# Shaping a minibinder against a Vibrio phage protein

Our target is a phage protein from Vibrio, or possibly one domain of it. Its site is largely helical, with tyrosines and tryptophans lying among charged side chains.

Here is the target: MFEYIYEGTRHTDTSTDYMSKLGMTDEAIESILQQRDFELSRNYQLRSDAYKRESDPLYIEWQFELESGNSASDDYKKKWMDKVVEIKTRYPLPDGSA

And here is our starting binder, 94 residues long: SRFRALLERVLRLFKEVVSEKSFRRRLRLFREHKRVLEEIAREVRRIVKNPDEREYALGLVMYLDVAVEKFDPAKLKYVERALKIIEAIVERSQ

Structure prediction before any mutation:
């Protein structure tokens, strides 16, 4: 979750209406939005890199074992899904989804 | 059908995400994509009675969620394949 501090208080709401009601200037609001956008863009890129490196091999094993009719396919499906959830938790997005 | 419309909607959203250069606009598209996938998953759970087919279709829904976050237009053919499989499973369950 993206957080910022304004006048000693921690905030998570980045709507313009909320920040204006706190008394933030337009320049301060845009600075917060740029920092938020940068951090979220980084988190999407980190998720993409982690999927390729960590969860895709498990997905490939699941599909291979499934095609071969092996009971191990269920194990790989679970490992893949758990890894995807772990990656989402590691690099969180603004809607609170892991 | 309503379910086919959900599948068509999520395919359009994938295409929009991978072609959108503005990160702020992509964020809105990501949110809508996730909302539609949740609705698709809910319909799969409601309609597909065979547990193995249901779990396979739900795995493909998670694949679609991962695919859009990879932000790669080259994945379109795999997204289309996944959607066709999900549709077929749901159709033969009705």
């Amino acid at each position: 979750m993206f957080e910022y501090i304004y006048e000693g208080t921690r905030h998570t709401d980045t709507s313009t209406d909320y920040m204006s009601k706190l008394g933030m200037t337009d320049e301060a609001i845009e600075s917060i939005l740029q920092q938020r956008d940068f951090e979220l863009s980084r988190n999407y890129q980190l998720r993409s890199d982690a999927y390729k490196r960590e969860s895709d091999p498990l997905y490939i094993e699941w599909q291979f074992e499934l095609e071969s009719g092996n009971s191990a396919s269920d194990d790989y499906k679970k490992k893949w899904m758990d890894k995807v959830v772990e990656i989402k938790t590691r690099y969180p997005l603004p809607d609170g989804s892991a | 059908s309503r379910f086919r419309a959900l599948l068509e909607r999520v395919l359009r959203l994938f295409k929009e995400v991978v072609s959108e250069k503005s990160f702020r606009r992509r964020l809105r598209l990501f949110r809508e994509h996730k909302r539609v996938l949740e609705e698709i998953a809910r319909e799969v759970r409601r309609i597909v009675k065979n547990p193995d087919e249901r779990e396979y279709a739900l795995g493909l829904v998670m694949y679609l969620d991962v695919a859009v976050e990879k932000f790669d237009p080259a994945k379109l053919k795999y997204v289309e394949r996944a959607l066709k499989i999900i549709e077929a499973i749901v159709e033969r369950s009705q």

Nothing here has been measured: the structures and all effects on binding are a model's predictions.

The binder's second helix lies against target Leu40 and Tyr44, while its third covers target Tyr51, Trp62 and Trp80. Each trial modifies the best design so far, which we'll call the working design, and is judged against it.

## Trial 1

We begin with arginine 31 to tyrosine and lysine 34 to serine. The pair comes out far behind in the prediction. Ser34 removes a positive charge near target Arg47 and Lys88, and Tyr31 reaches target Pro94 and Asp95. But binder Arg24 loses its salt bridge to target Glu30, and binder Tyr63 leaves target Trp80, losses that may outweigh the gains.

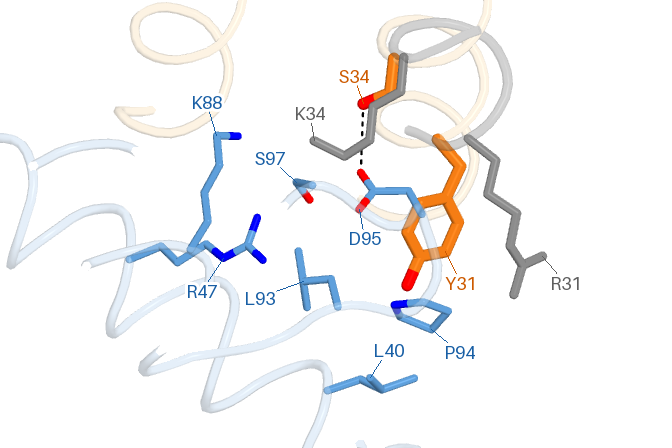
Arginine 31 to tyrosine and lysine 34 to serine, with old side chains gray, new ones orange, and target residues including Arg47 and Pro94 blue. In every panel, a dashed line is a polar contact in that particular model; the text goes by what most predictions agree on, which may be fewer bonds.

## Trial 2

Now arginine 31 to tyrosine accompanies valine 66 to isoleucine, and the result is computed to be strongly unfavorable. Val66 normally nestles against target Tyr51 and Val84, where extra bulk might fit poorly. The variant cannot be placed reliably, however, so the cause stays open.

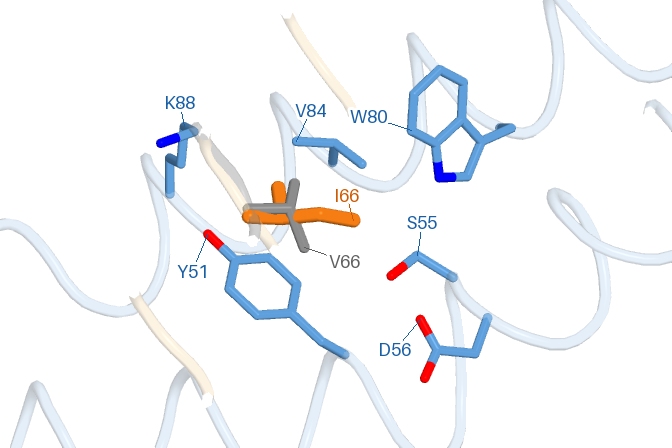
Valine 66 to isoleucine, near target Tyr51, Trp80 and Val84.

## Trial 3

Take phenylalanine 23 to valine, glutamate 55 to aspartate, aspartate 65 to glutamate and glutamate 69 to methionine. The prediction puts this far behind, with no dependable binding geometry. One possible cost is that methionine cannot reproduce Glu69's salt bridges to target Arg47 and Lys88.

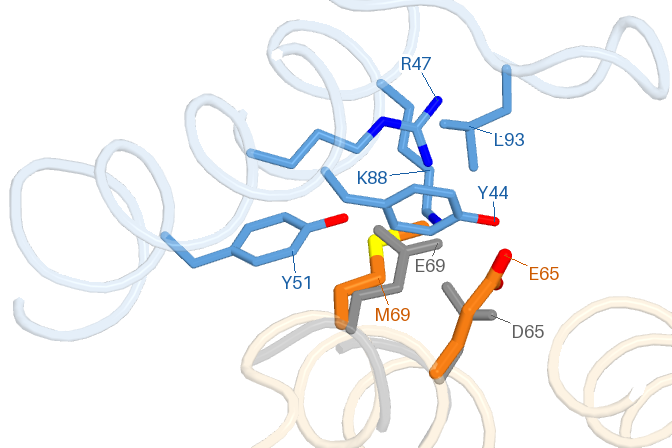
Glutamate 69 to methionine and aspartate 65 to glutamate, overlaid on the earlier pose beside target Arg47, Tyr51 and Lys88.

## Trial 4

Next come arginine 24 to leucine, leucine 27 to serine, glutamate 55 to tyrosine and tyrosine 63 to phenylalanine. They are computed to be very unfavorable. The new arrangement is uncertain, but the binder gives up charges that pair with target Glu30, Asp37 and Lys77, plus a leucine covering target Leu40.

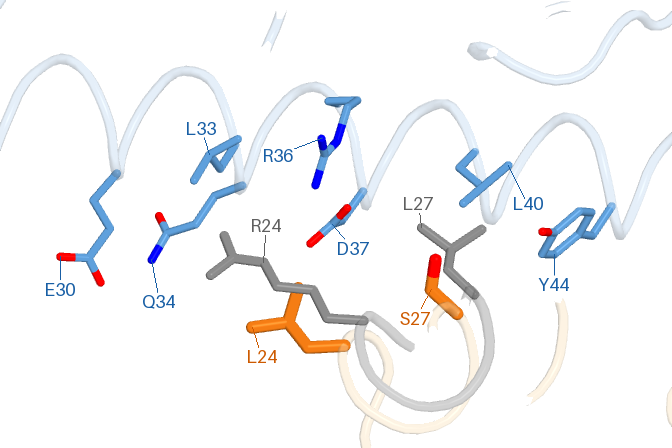
Arginine 24 to leucine and leucine 27 to serine, with target Glu30, Asp37 and Leu40.

## Trial 5

Here we have phenylalanine 30 to methionine, glycine 59 to isoleucine, glutamate 69 to valine and lysine 70 to histidine. This set falls far behind in the prediction. The binder shifts, with Ile59 meeting target Trp62, Lys77 and Met81. That added packing apparently cannot repay the other changes, including the loss of Glu69's salt bridges.

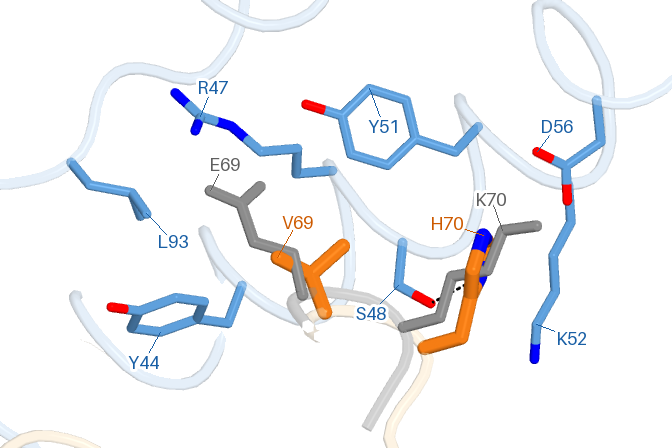
Glutamate 69 to valine and lysine 70 to histidine, facing target Arg47, Tyr51 and Asp56.

## Trial 6

Consider arginine 24 to leucine, phenylalanine 30 to tyrosine, tyrosine 56 to phenylalanine and methionine 62 to aspartate. The computed effect is highly unfavorable, and no trustworthy complex emerges. Met62 ordinarily rests against target Trp80, Met81 and Val84, a greasy patch where burying a charge would probably be costly.

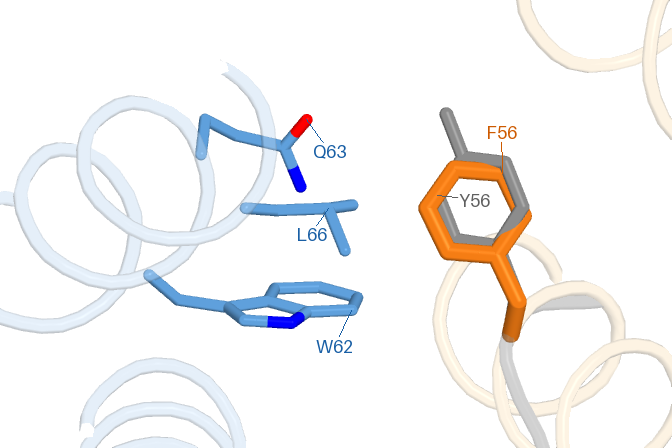
Tyrosine 56 to phenylalanine, overlaid on the earlier pose near target Trp62 and Leu66.

## Trial 7

This trial combines phenylalanine 30 to methionine, glutamate 38 to asparagine, lysine 70 to glutamate and isoleucine 85 to leucine. It lands far behind in the prediction. Lys70 pairs with target Asp56, so reversing its charge plausibly causes repulsion, though the modelled placement is too uncertain to check.

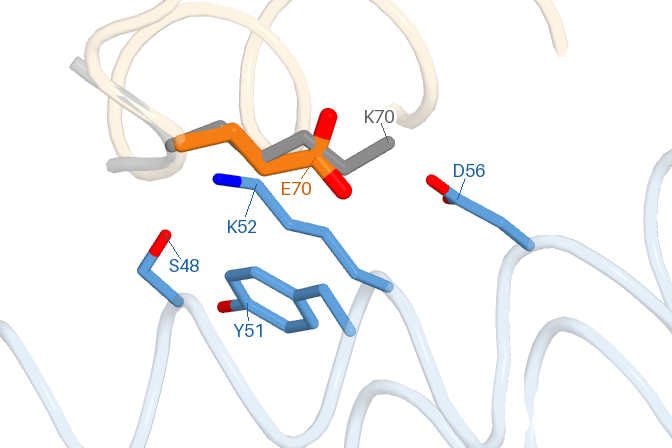
Lysine 70 to glutamate, beside target Tyr51 and Asp56.

## Trial 8

What about phenylalanine 30 to lysine and methionine 62 to lysine? Together they are computed to be strongly unfavorable. The binder docks differently: Lys30 lacks the old contact with target Tyr44, and Lys62 sits near the like-charged target Arg53. Both original surfaces seem to prefer hydrophobic partners.

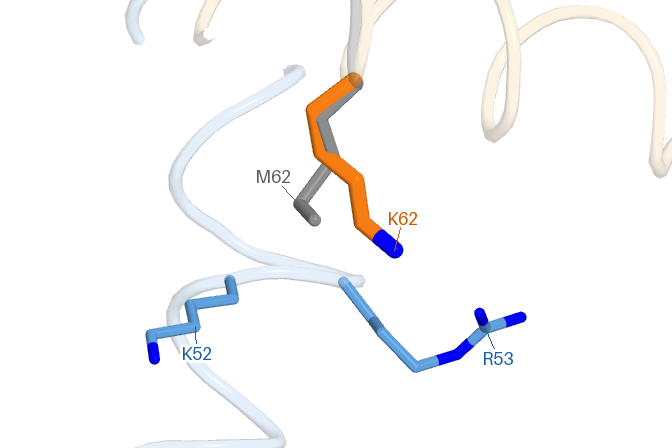
Methionine 62 to lysine near target Lys52 and Arg53, with the old binder overlaid on the new pose.

## Trial 9

We turn to glutamate 55 to arginine, methionine 62 to phenylalanine, tyrosine 63 to methionine and aspartate 65 to threonine. The variant comes out far behind, without a convincing predicted complex. Losing the acids that pair with target Lys77 and Lys88 may contribute, as may reshaping the contact around target Trp80.

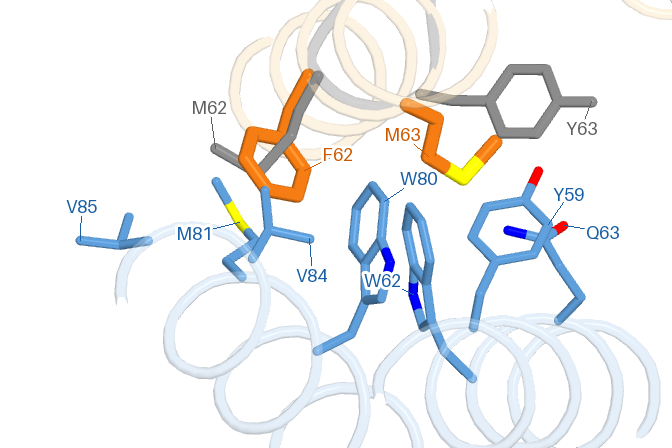
Methionine 62 to phenylalanine and tyrosine 63 to methionine, overlaid on the earlier pose near target Tyr59 and Trp80.

## Trial 10

Now take phenylalanine 30 to methionine and aspartate 52 to arginine. This pair comes out ahead in the prediction and enters the working design. Met30 keeps phenylalanine's contact with target Tyr44. Where Asp52 has no lasting partner, the longer, positive Arg52 forms a salt bridge with target Asp74. Binder Phe71 also settles against target Tyr44. The new charge pair is an attractive explanation, but neither substitution is tested alone.

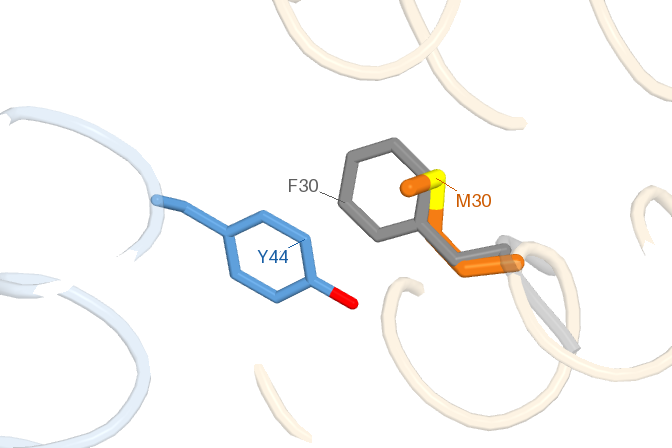
Phenylalanine 30 to methionine, beside target Tyr44.

## Trial 11

Next are arginine 24 to threonine, methionine 30 to tryptophan, arginine 52 to glycine and glutamate 55 to aspartate. They are computed to be very unfavorable. Trp30 lies against target Leu93 and Asp95 instead of Tyr44. The other substitutions shorten the residues and lose salt bridges to target Glu30, Asp37, Asp74 and Lys77, suggesting that reach matters alongside charge.

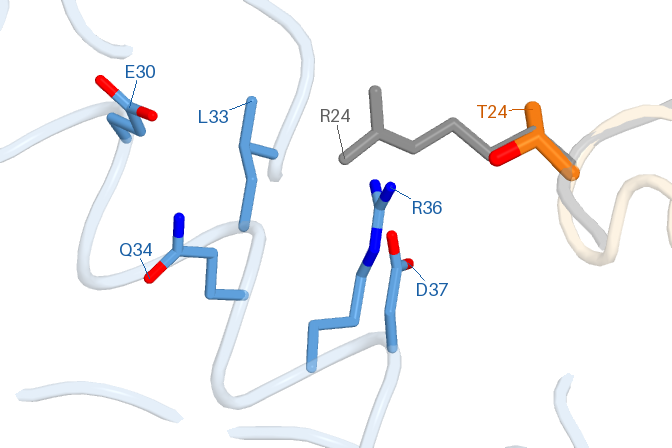
Arginine 24 to threonine, with target Glu30, Leu33 and Asp37.

## Trial 12

With phenylalanine 23 to histidine and phenylalanine 71 to tyrosine, the design drops far behind in the prediction. His23 and Tyr71 hydrogen-bond to target Ser41 and Gln45 respectively, but neither retains packing against target Tyr44. Hydrogen bonds must compete with water and may be poor compensation.

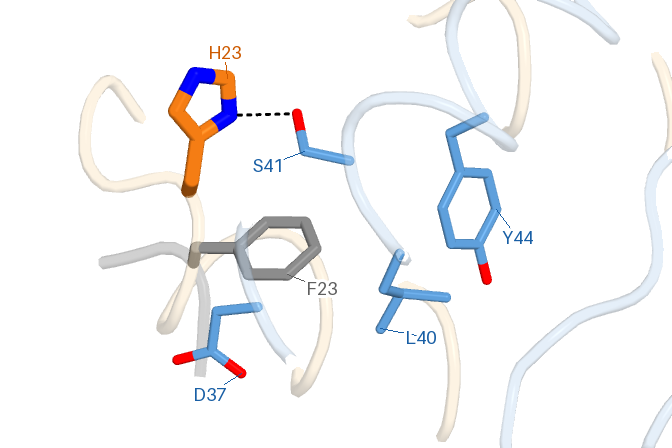
Phenylalanine 23 to histidine, near target Leu40, Ser41 and Tyr44.

## Trial 13

Phenylalanine 23 to methionine, together with aspartate 65 to lysine, is computed to be unfavorable. The binder sits differently, and Met23 has none of phenylalanine's contacts. Position 65 trades attraction to target Lys88 for likely repulsion from target Arg53.

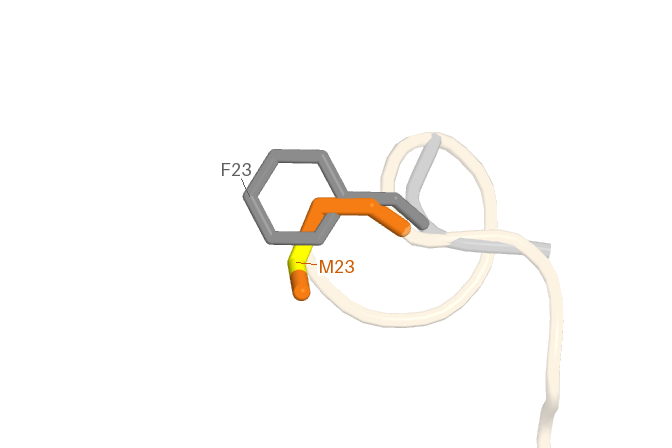
Phenylalanine 23 to methionine, with the old binder overlaid on the new pose and no target residue near enough to draw.

## Trial 14

Here the substitutions are lysine 34 to arginine and glutamate 69 to aspartate. The prediction places them far behind. Arg34 contacts target Asp95 and Ser97, while the shorter Asp69 keeps the bridge to target Arg47 but loses Lys88. Binder Leu27 also lifts off target Leu40 and Tyr44. Preserving charge, it seems, need not preserve fit.

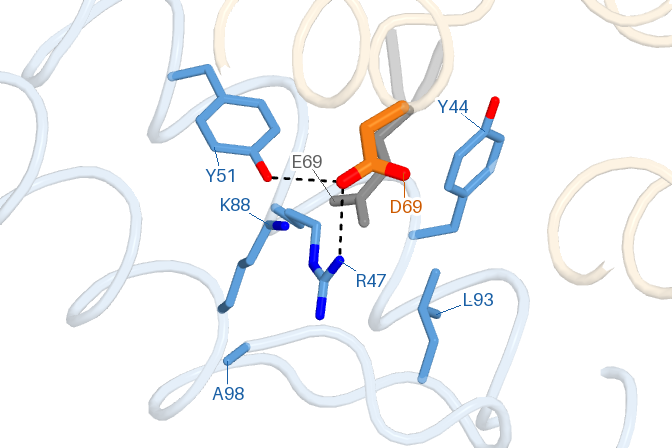
Glutamate 69 to aspartate, among target Arg47, Tyr51 and Lys88.

## Trial 15

Changing glutamate 69 to serine and phenylalanine 71 to asparagine leaves the design behind in the prediction. The binder adopts another orientation, with neither new residue steadily engaged. These small polar groups presumably cannot replace the salt bridges and the packing around target Tyr44.

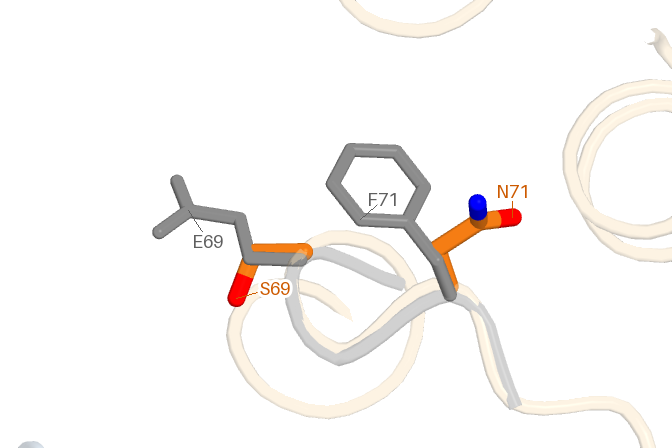
Glutamate 69 to serine and phenylalanine 71 to asparagine, with the old binder overlaid on the new pose and no target residue within drawing range.

## Trial 16

Consider lysine 34 to arginine, tyrosine 56 to asparagine, methionine 62 to leucine and lysine 70 to glutamine. The combination is computed to be favorable and becomes the working design.

Leu62 preserves the hydrophobic contact with target Trp80, Met81 and Val84. Asn56 gives up target Leu66 but stays against Trp62 and hydrogen-bonds to Lys77, while binder Leu60 gains contact with target Tyr59 and Trp62. Gln70 exchanges the salt bridge to target Asp56 for a hydrogen bond and lies along target Ser48, Tyr51 and Lys52. Arg34 merely grazes target Ser97, clear of the positive charges that lysine approaches. Broader packing and less repulsion may both help, but we cannot divide the credit.

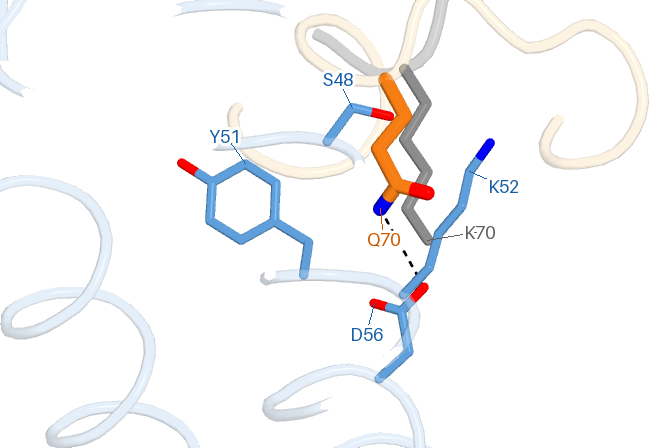
Lysine 70 to glutamine, with target Ser48, Tyr51, Lys52 and Asp56.

## Trial 17

Now come phenylalanine 23 to tryptophan, leucine 27 to isoleucine, arginine 31 to valine and tyrosine 63 to leucine. This variant comes out behind in the prediction. Leu63 keeps tyrosine's partners and position 31 remains unengaged, but Trp23 loses target Asp37 and Leu40, and Ile27 loses target Tyr44. Packing on target Trp62 also recedes. Shape appears to matter even among hydrophobic residues.

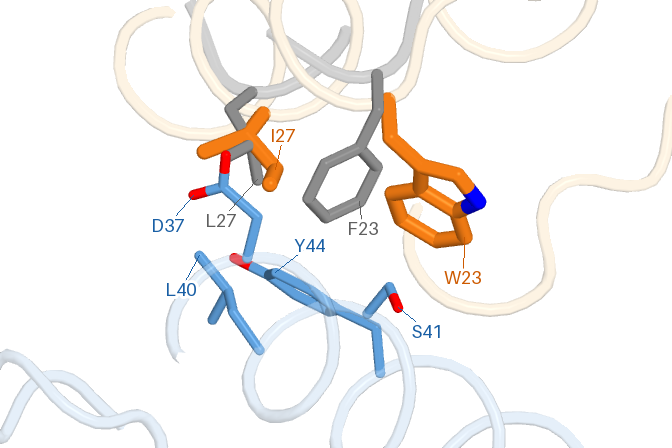
Phenylalanine 23 to tryptophan and leucine 27 to isoleucine, near target Asp37, Leu40 and Tyr44.

## What this target wants

The best design comes from trial 16 and retains both substitutions from trial 10. It stands far ahead of the start in the prediction, with a confidently modelled interface.

Its sequence is: SRFRALLERVLRLFKEVVSEKSFRRRLRLMREHRRVLEEIAREVRRIVKNPRERENALGLVLYLDVAVEQFDPAKLKYVERALKIIEAIVERSQ

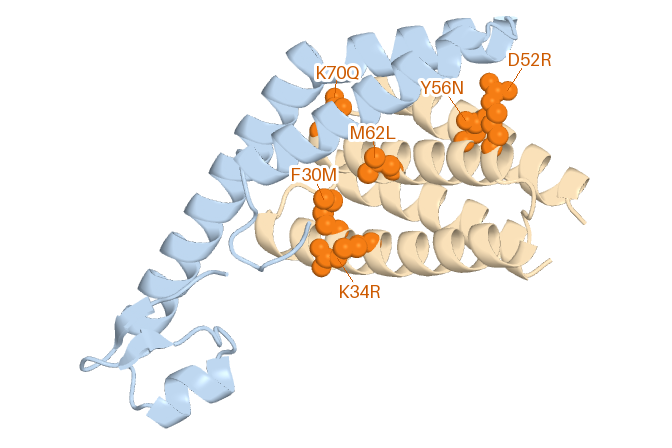
The final complex, with the target pale blue, the binder pale orange and side chains changed from the start as orange spheres.

Because substitutions always arrive in groups, our lessons about single positions are inferences. The predictions favor hydrophobic cover for target Tyr44, supplied by binder Phe23, Leu27, Met30 and Phe71. They also favor leucine or methionine at binder position 62, alongside Leu60, Tyr63 and Val66, over the target's other aromatic residues.

Around that packing, they favor complementary charges with sufficient reach: binder Arg24 and Arg52 facing target acids, and binder Glu55, Asp65 and Glu69 facing target bases. Neutral amides suit binder positions 56 and 70 in this setting. The predictions argue against putting a charge at binder position 62, reversing the starting charges at 55, 65 or 70, replacing Phe23, and shortening or neutralizing Glu69.